The target is HicA, the toxin of a toxin-antitoxin system from Lachnospiraceae.

Target sequence: MPKKKDLIEKLFRKPYPRNFTTRELDTLMGKCNCVKFQGGRGSGIGYRHTITGRQVQFDGPHPGNELYRDMVDRIKNFIIEIDEKE

Starting nanobody, numbered sequentially along the chain: QVQLQESGGGLVQAGGSLRLSCVASGRISDNVIMVWFRQAPGKERKFVAAIFGDVTNYAESVKGRFTISRDNAKNTVHLQMNSLKPEDTAVYYCHSMYLELDVSYWGKGTQVTVSS

Modelled complex:
């Protein structure tokens, strides 16, 4: 099972990591005290930080195993923002 | 216990430049994400820039104008701020995030004021 620090390093060590998967994202967000939710009425997903109530959401179809560059940027910013409040 | 101390703030005319520094009492390693935040009067503290190793991330409002960098030999992180605007006026805070996100530290802040 990957450790939180290994997932953060993988996500942050390159501007756009090619091999960061949605399964790894789910694992990382769980270790950051976030819960996953299904967005809207579609295939969208989101994560809500249980302590601050902040959330990030992605609408419509998303990549199977890989994150889009825009998703990577938004997730990195989200992780930094929830650490600001903890 | 890590202590962070910002410096380099001040008053500058719009279009000018400032260079902020943040000195850490402990070593800044590849396992620490260093972050600049800013807080304008009456507003929430907002992300500005982050650096992890040699990889940088920026808020959209500062891309192309601000550059974050680090000097590991001096345990220092810098924020080069160019093309400053009045809306950049804020207290700028240095923030350290360990990879576990369970331990983080804040500096005391340095005031940046950009006059029109």
């Amino acid at each position: 099972m990957p450790k939180k620090k290994d997932l953060i390093e993988k996500l942050f060590r390159k501007p756009y990591p090619r091999n960061f998967t949605t399964r790894e994202l789910d694992t990382l967000m769980g270790k950051c005290n976030c819960v996953k939710f299904q967005g809207g009425r579609g295939s969208g997903i989101g994560y809500r930080h249980t302590i601050t109530g902040r959330q990030v959401q992605f609408d419509g179809p998303h990549p199977g195993n890989e994150l889009y560059r825009d998703m990577v940027d938004r997730i990195k910013n989200f992780i930094i923002e929830i650490d600001e409040k903890e | 216990q890590v202590q962070l101390q910002e410096s380099g703030g001040g008053l500058v005319q719009a279009g000018g430049s400032l260079r902020l520094s943040c000195v850490a009492s402990g070593r800044i390693s590849d396992n620490v994400i260093m972050v600049w935040f800013r807080q304008a009067p009456g507003k929430e503290r907002k992300f500005v820039a982050a650096i992890f190793g040699d990889v940088t991330n920026y808020a959209e409002s500062v891309k192309g104008r601000f550059t974050i960098s680090r000097d590991n030999a001096k345990n220092t992180v810098h924020l080069q701020m160019n093309s400053l605007k009045p809306e950049d006026t804020a207290v700028y805070y240095c923030h350290s995030m360990y990879l576990e996100l369970d331990v983080s530290y804040w500096g005391k802040g340095t005031q940046v004021t950009v006059s029109s």

All structures and outcomes here are computational predictions about the binding interface, not measurements.

The first candidate is I33V/F52D. In the starting binder, I33 in CDR1 lies against target F12, and F52 in CDR2 against target E9, F12 and R13. The candidate ranks lower and has no reliable pose. Both replacements take nonpolar surface away from F12, and the aspartate may also be repelled by E9.

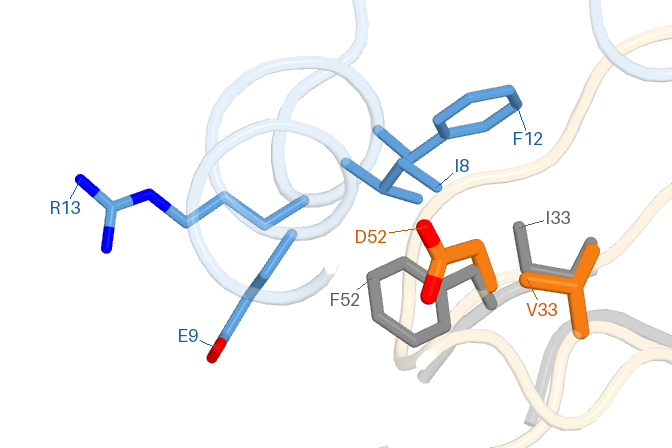
F52D/I33V laid onto the earlier pose by target E9, F12 and R13, with old side chains gray, new ones orange and target residues blue. The close-ups each come from a single predicted structure, whose polar contacts are dashed; the description keeps to bonds found in a majority of the models.

I33Y/E100M changes the same F12 contact along with CDR3's E100, which rests on target K5 and hydrogen-bonds through its backbone to target K4. It comes out far behind in the prediction, with no dependable placement. Tyrosine may crowd F12, or the loss of an acid near the lysines may matter.

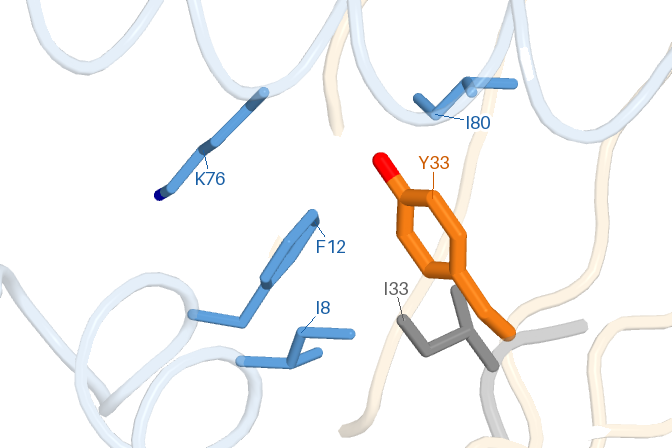
I33Y with target I8, F12, K76 and I80.

F52L/N57I/E100L replaces the ring at target E9, F12 and R13, the acid at target K5, and CDR2's N57, which grazes target F12, D73 and K76. This one ranks lower. Its pose is too uncertain to show which replacement is responsible.

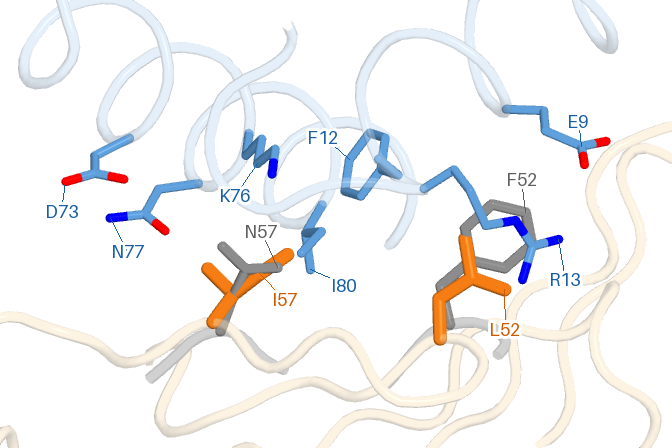
F52L/N57I with target E9, F12, R13, D73 and K76.

V55S/N57H alters that lightly engaged asparagine and its CDR2 neighbor V55, which lies against target R13, K14 and P15. The candidate ranks far higher and becomes the incumbent. S55 hydrogen-bonds to the backbone of target F12 while touching K14. H57 sits against target D73 and K76 and hydrogen-bonds to N77, and binder R45 gains a salt bridge to target E84. Polar side chains probably suit this polar rim, though the two replacements share the credit.

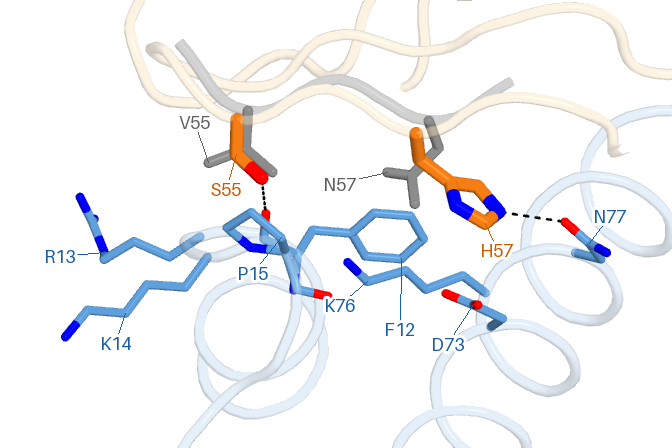
V55S/N57H with target F12, R13, K14, D73, K76 and N77.

Next comes F52M/L99Q. Binder F52 covers target E9, F12 and R13, while L99 in CDR3 meets target K5, I8 and E9. The prediction puts it far behind the incumbent. M52 reaches I8, E9 and F12 but not R13, and Q99 keeps only I8. A polar amide may be a poor substitute for leucine against this helix, although the methionine could also contribute.

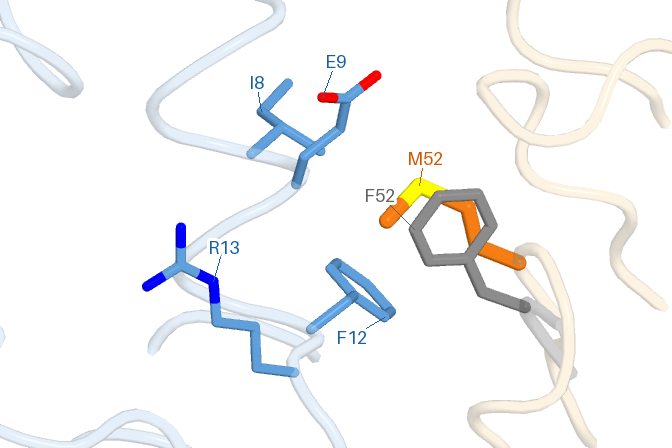
F52M with target I8, E9, F12 and R13.

F52K/S55W changes both the ring on target F12 and the serine bonded to that residue's backbone. It ranks far lower, and no convincing pose emerges. Tryptophan lacks the serine's hydroxyl and needs much more room, while lysine would bring positive charge near target R13.

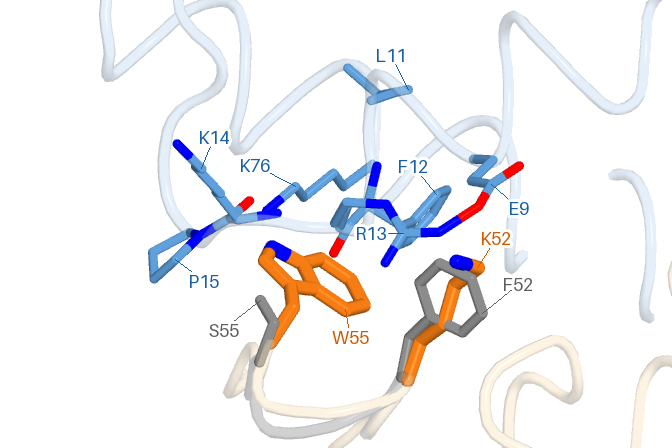
S55W/F52K laid onto the earlier pose by target F12, R13 and K14.

In H95K/S104H, both CDR3 positions face target D83: H95 hydrogen-bonds to it and S104 only brushes it. The two designs rank about level, so the incumbent stays. K95 forms a salt bridge with D83 and bonds to its backbone, and H104 also hydrogen-bonds to D83. The cost of taking these groups out of water may offset the added bonds.

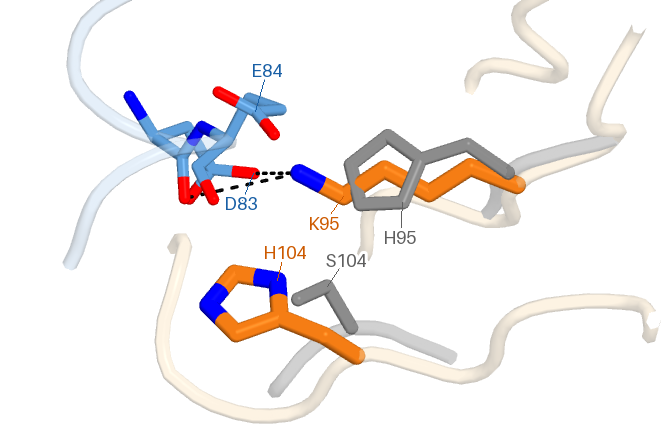
H95K/S104H with target D83 and E84.

E100I/D102S removes two CDR3 acids, E100 resting on target K5 and D102 salt-bridged to target K4. The result is a far lower rank. I100 still touches K5, but S102 has no lasting contact. Losing negative charge opposite these lysines is the likely cause.

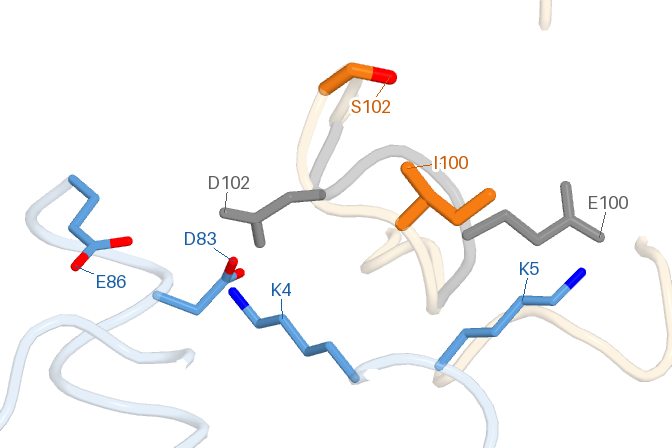
E100I/D102S with target K4, K5, D83 and E86.

F52L/L101D returns to the ring at target E9, F12 and R13, together with CDR3's L101, which has no stable target contact in the incumbent. It comes out ahead and is carried forward. L52 keeps E9 and F12, binder S55 now also leans on F12, and the bridge from binder R45 to target E84 disappears. D101 makes no steady contact. Leucine evidently can serve at 52, and the aspartate may help by replacing an exposed greasy side chain near a basic patch, but neither is tested alone.

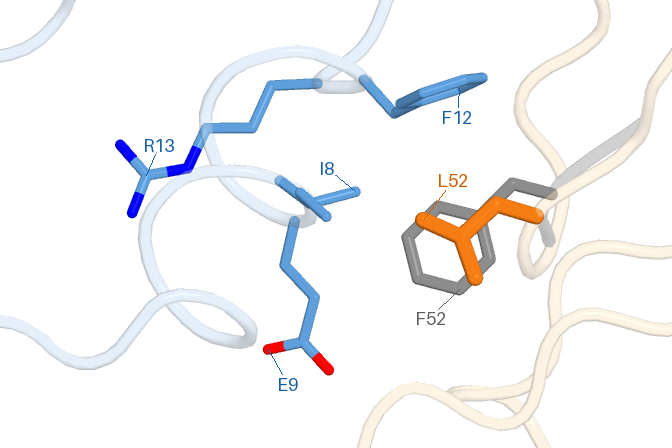
F52L with target I8, E9, F12 and R13.

V32I/G53S/H95Y combines two positions with no steady target contact, in CDR1 and CDR2, with the histidine bonded to target D83. This candidate ranks lower. Y95 bonds to the side chain and backbone of D83 and lies against target E84, while I32 and S53 stay disengaged. Binder R45 regains E84 and M97 reaches target I79, but binder D102 loses target K4 and S104 loses a hydrogen bond to D83. Those losses may outweigh the gains.

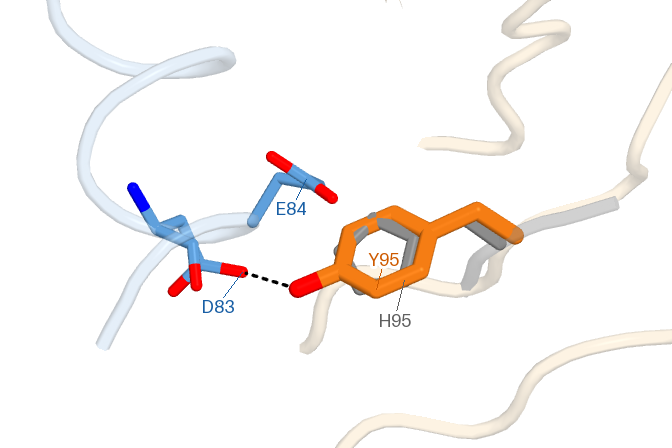
H95Y with target D83 and E84.

V35R/S55P replaces the CDR1 valine on target I80 and the serine that engages target F12 and K14. It falls far behind in the prediction, without a trustworthy pose. Arginine would push a long, charged side chain into a nonpolar contact, and proline cannot supply the serine's hydrogen bond.

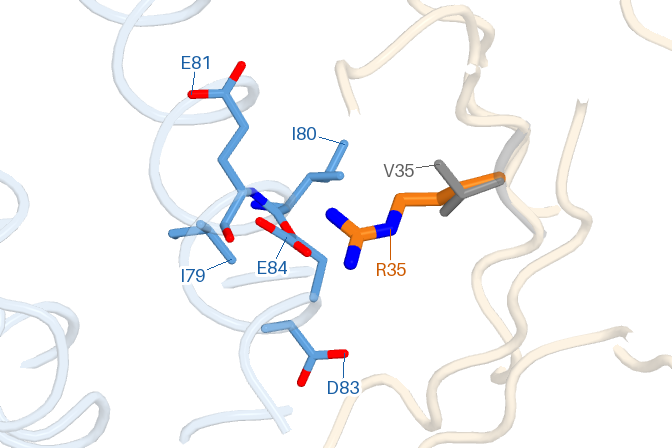
V35R laid onto the earlier pose by target I79, I80, D83 and E84.

In L52I/D54T/L99I, the old leucines touch target E9 and F12 (position 52) and K5 and I8 (position 99), while CDR2's D54 skims target K14. The rank is far lower and the pose unresolved. Isoleucine branches closer to the backbone than leucine, which could spoil either fit, and an acid near K14 is lost as well.

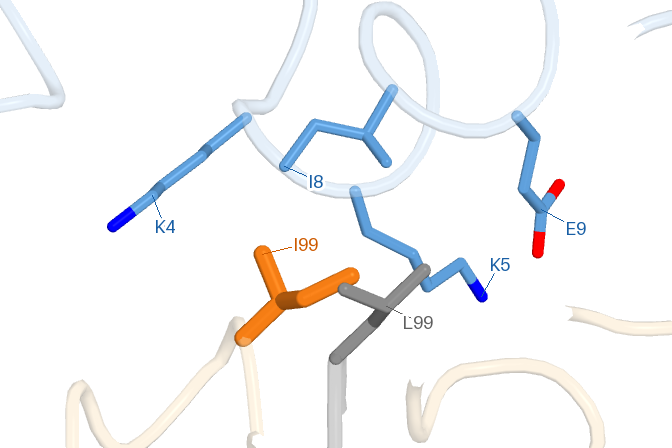
L99I with target K4, K5, I8 and E9.

D54S/L99T/S104T again changes the acid near target K14 and the leucine on target K5 and I8, along with the serine now bonded to target D83. It ranks far below the incumbent. S54 hydrogen-bonds to K14 and T99 still touches K5 and I8, but T104 hardly reaches D83. Binder S55 and D102 lose their packing on target K14 and K4 respectively, while R45 regains target E84. Threonine's smaller nonpolar surface at 99 and the missing bond at 104 are plausible costs.

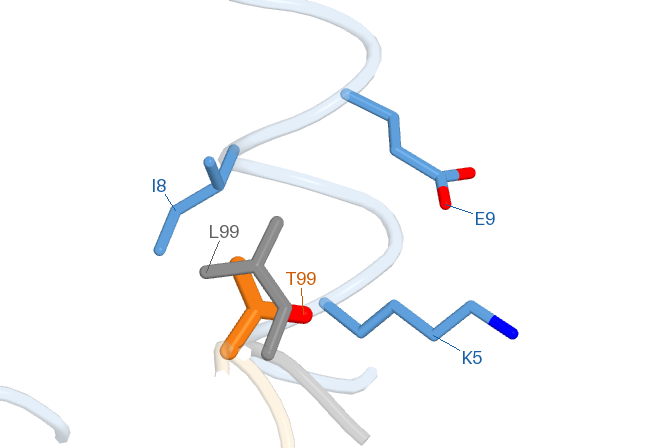
L99T with target K5, I8 and E9.

G53S/T56P/H95Y pairs two CDR2 positions lacking steady target contact with the histidine on target D83. The candidate comes out ahead and takes over as incumbent. Y95 lies against target D83 and E84, bonding to both backbones and to the D83 side chain. Binder E44 and R45 gain salt bridges to target K85 and E84 respectively, though D102 packs less on target K4. S53 and P56 remain out of contact. This differs from the lower-ranked V32I/G53S/H95Y only at 32 and 56, so keeping V32, adding P56 or both make the difference, perhaps through loop shape.

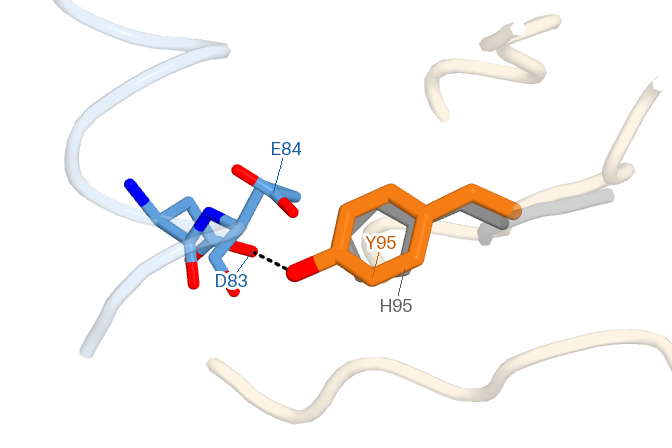
H95Y beside target D83 and E84.

Y95N/M97E replaces that tyrosine on target D83 and E84, and CDR3's M97, which lies on target I80 and D83. It ranks far lower, with no credible pose. Asparagine probably lacks the tyrosine's reach, and glutamate would put negative charge beside both nonpolar I80 and acidic D83.

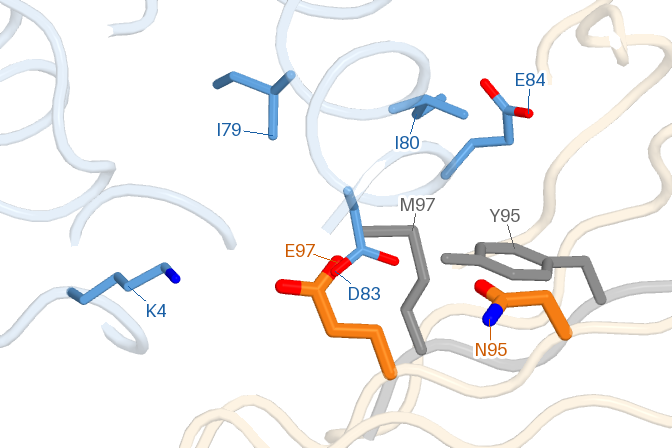
M97E/Y95N with target I79, I80, D83 and E84.

A50P/D54Y/L99I changes two marginal CDR2 contacts, A50 at target I80 and D54 at target K14, plus the leucine on target I8. The prediction places it far behind and cannot settle on a pose. Proline may distort the strand entering CDR2, although L99I and loss of D54 also appeared together in an earlier low-ranking candidate.

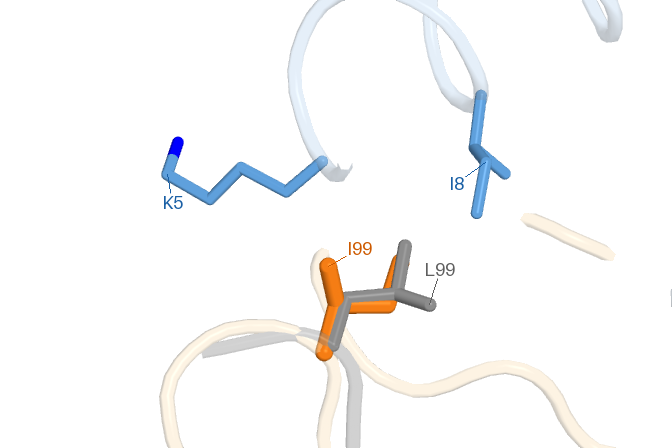
L99I laid onto the earlier pose by target K5 and I8.

The best design overall carries V55S/N57H, F52L/L101D and G53S/T56P/H95Y. It ranks far higher than the start, and its interface is confidently predicted.

Final sequence: QVQLQESGGGLVQAGGSLRLSCVASGRISDNVIMVWFRQAPGKERKFVAAILSDSPHYAESVKGRFTISRDNAKNTVHLQMNSLKPEDTAVYYCYSMYLEDDVSYWGKGTQVTVSS

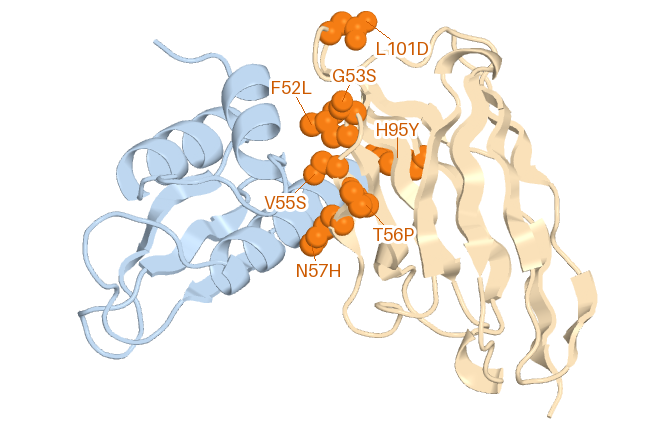
The whole final complex, with the target pale blue, the binder pale orange and side chains that differ from the start as orange spheres.

The predictions favor nonpolar cover for two target patches. Binder I33, L52 and L99 cover the one formed by I8 and F12, and binder V35, F37, F47 and M97 cover I80. Around these, they favor polar partners: a small hydroxyl at 55 for the target's F12 backbone, histidine at 57 for its D73, K76 and N77, and Y95 and S104 for its D83, with the tyrosine's benefit depending on the surrounding sequence. Complementary charges complete the modelled interface, with binder D102 and E100 facing target K4 and K5, E44 facing R54 and K85, R45 facing E84, and K63 facing D73.

The predictions disfavor candidates that put charge at 35, 52 or 97, put tryptophan or proline at 55, strip the acids from 54, 100 or 102, or replace I33 or L99. Each of these was tried alongside other replacements, so they are cautions about combinations more than verdicts on single residues.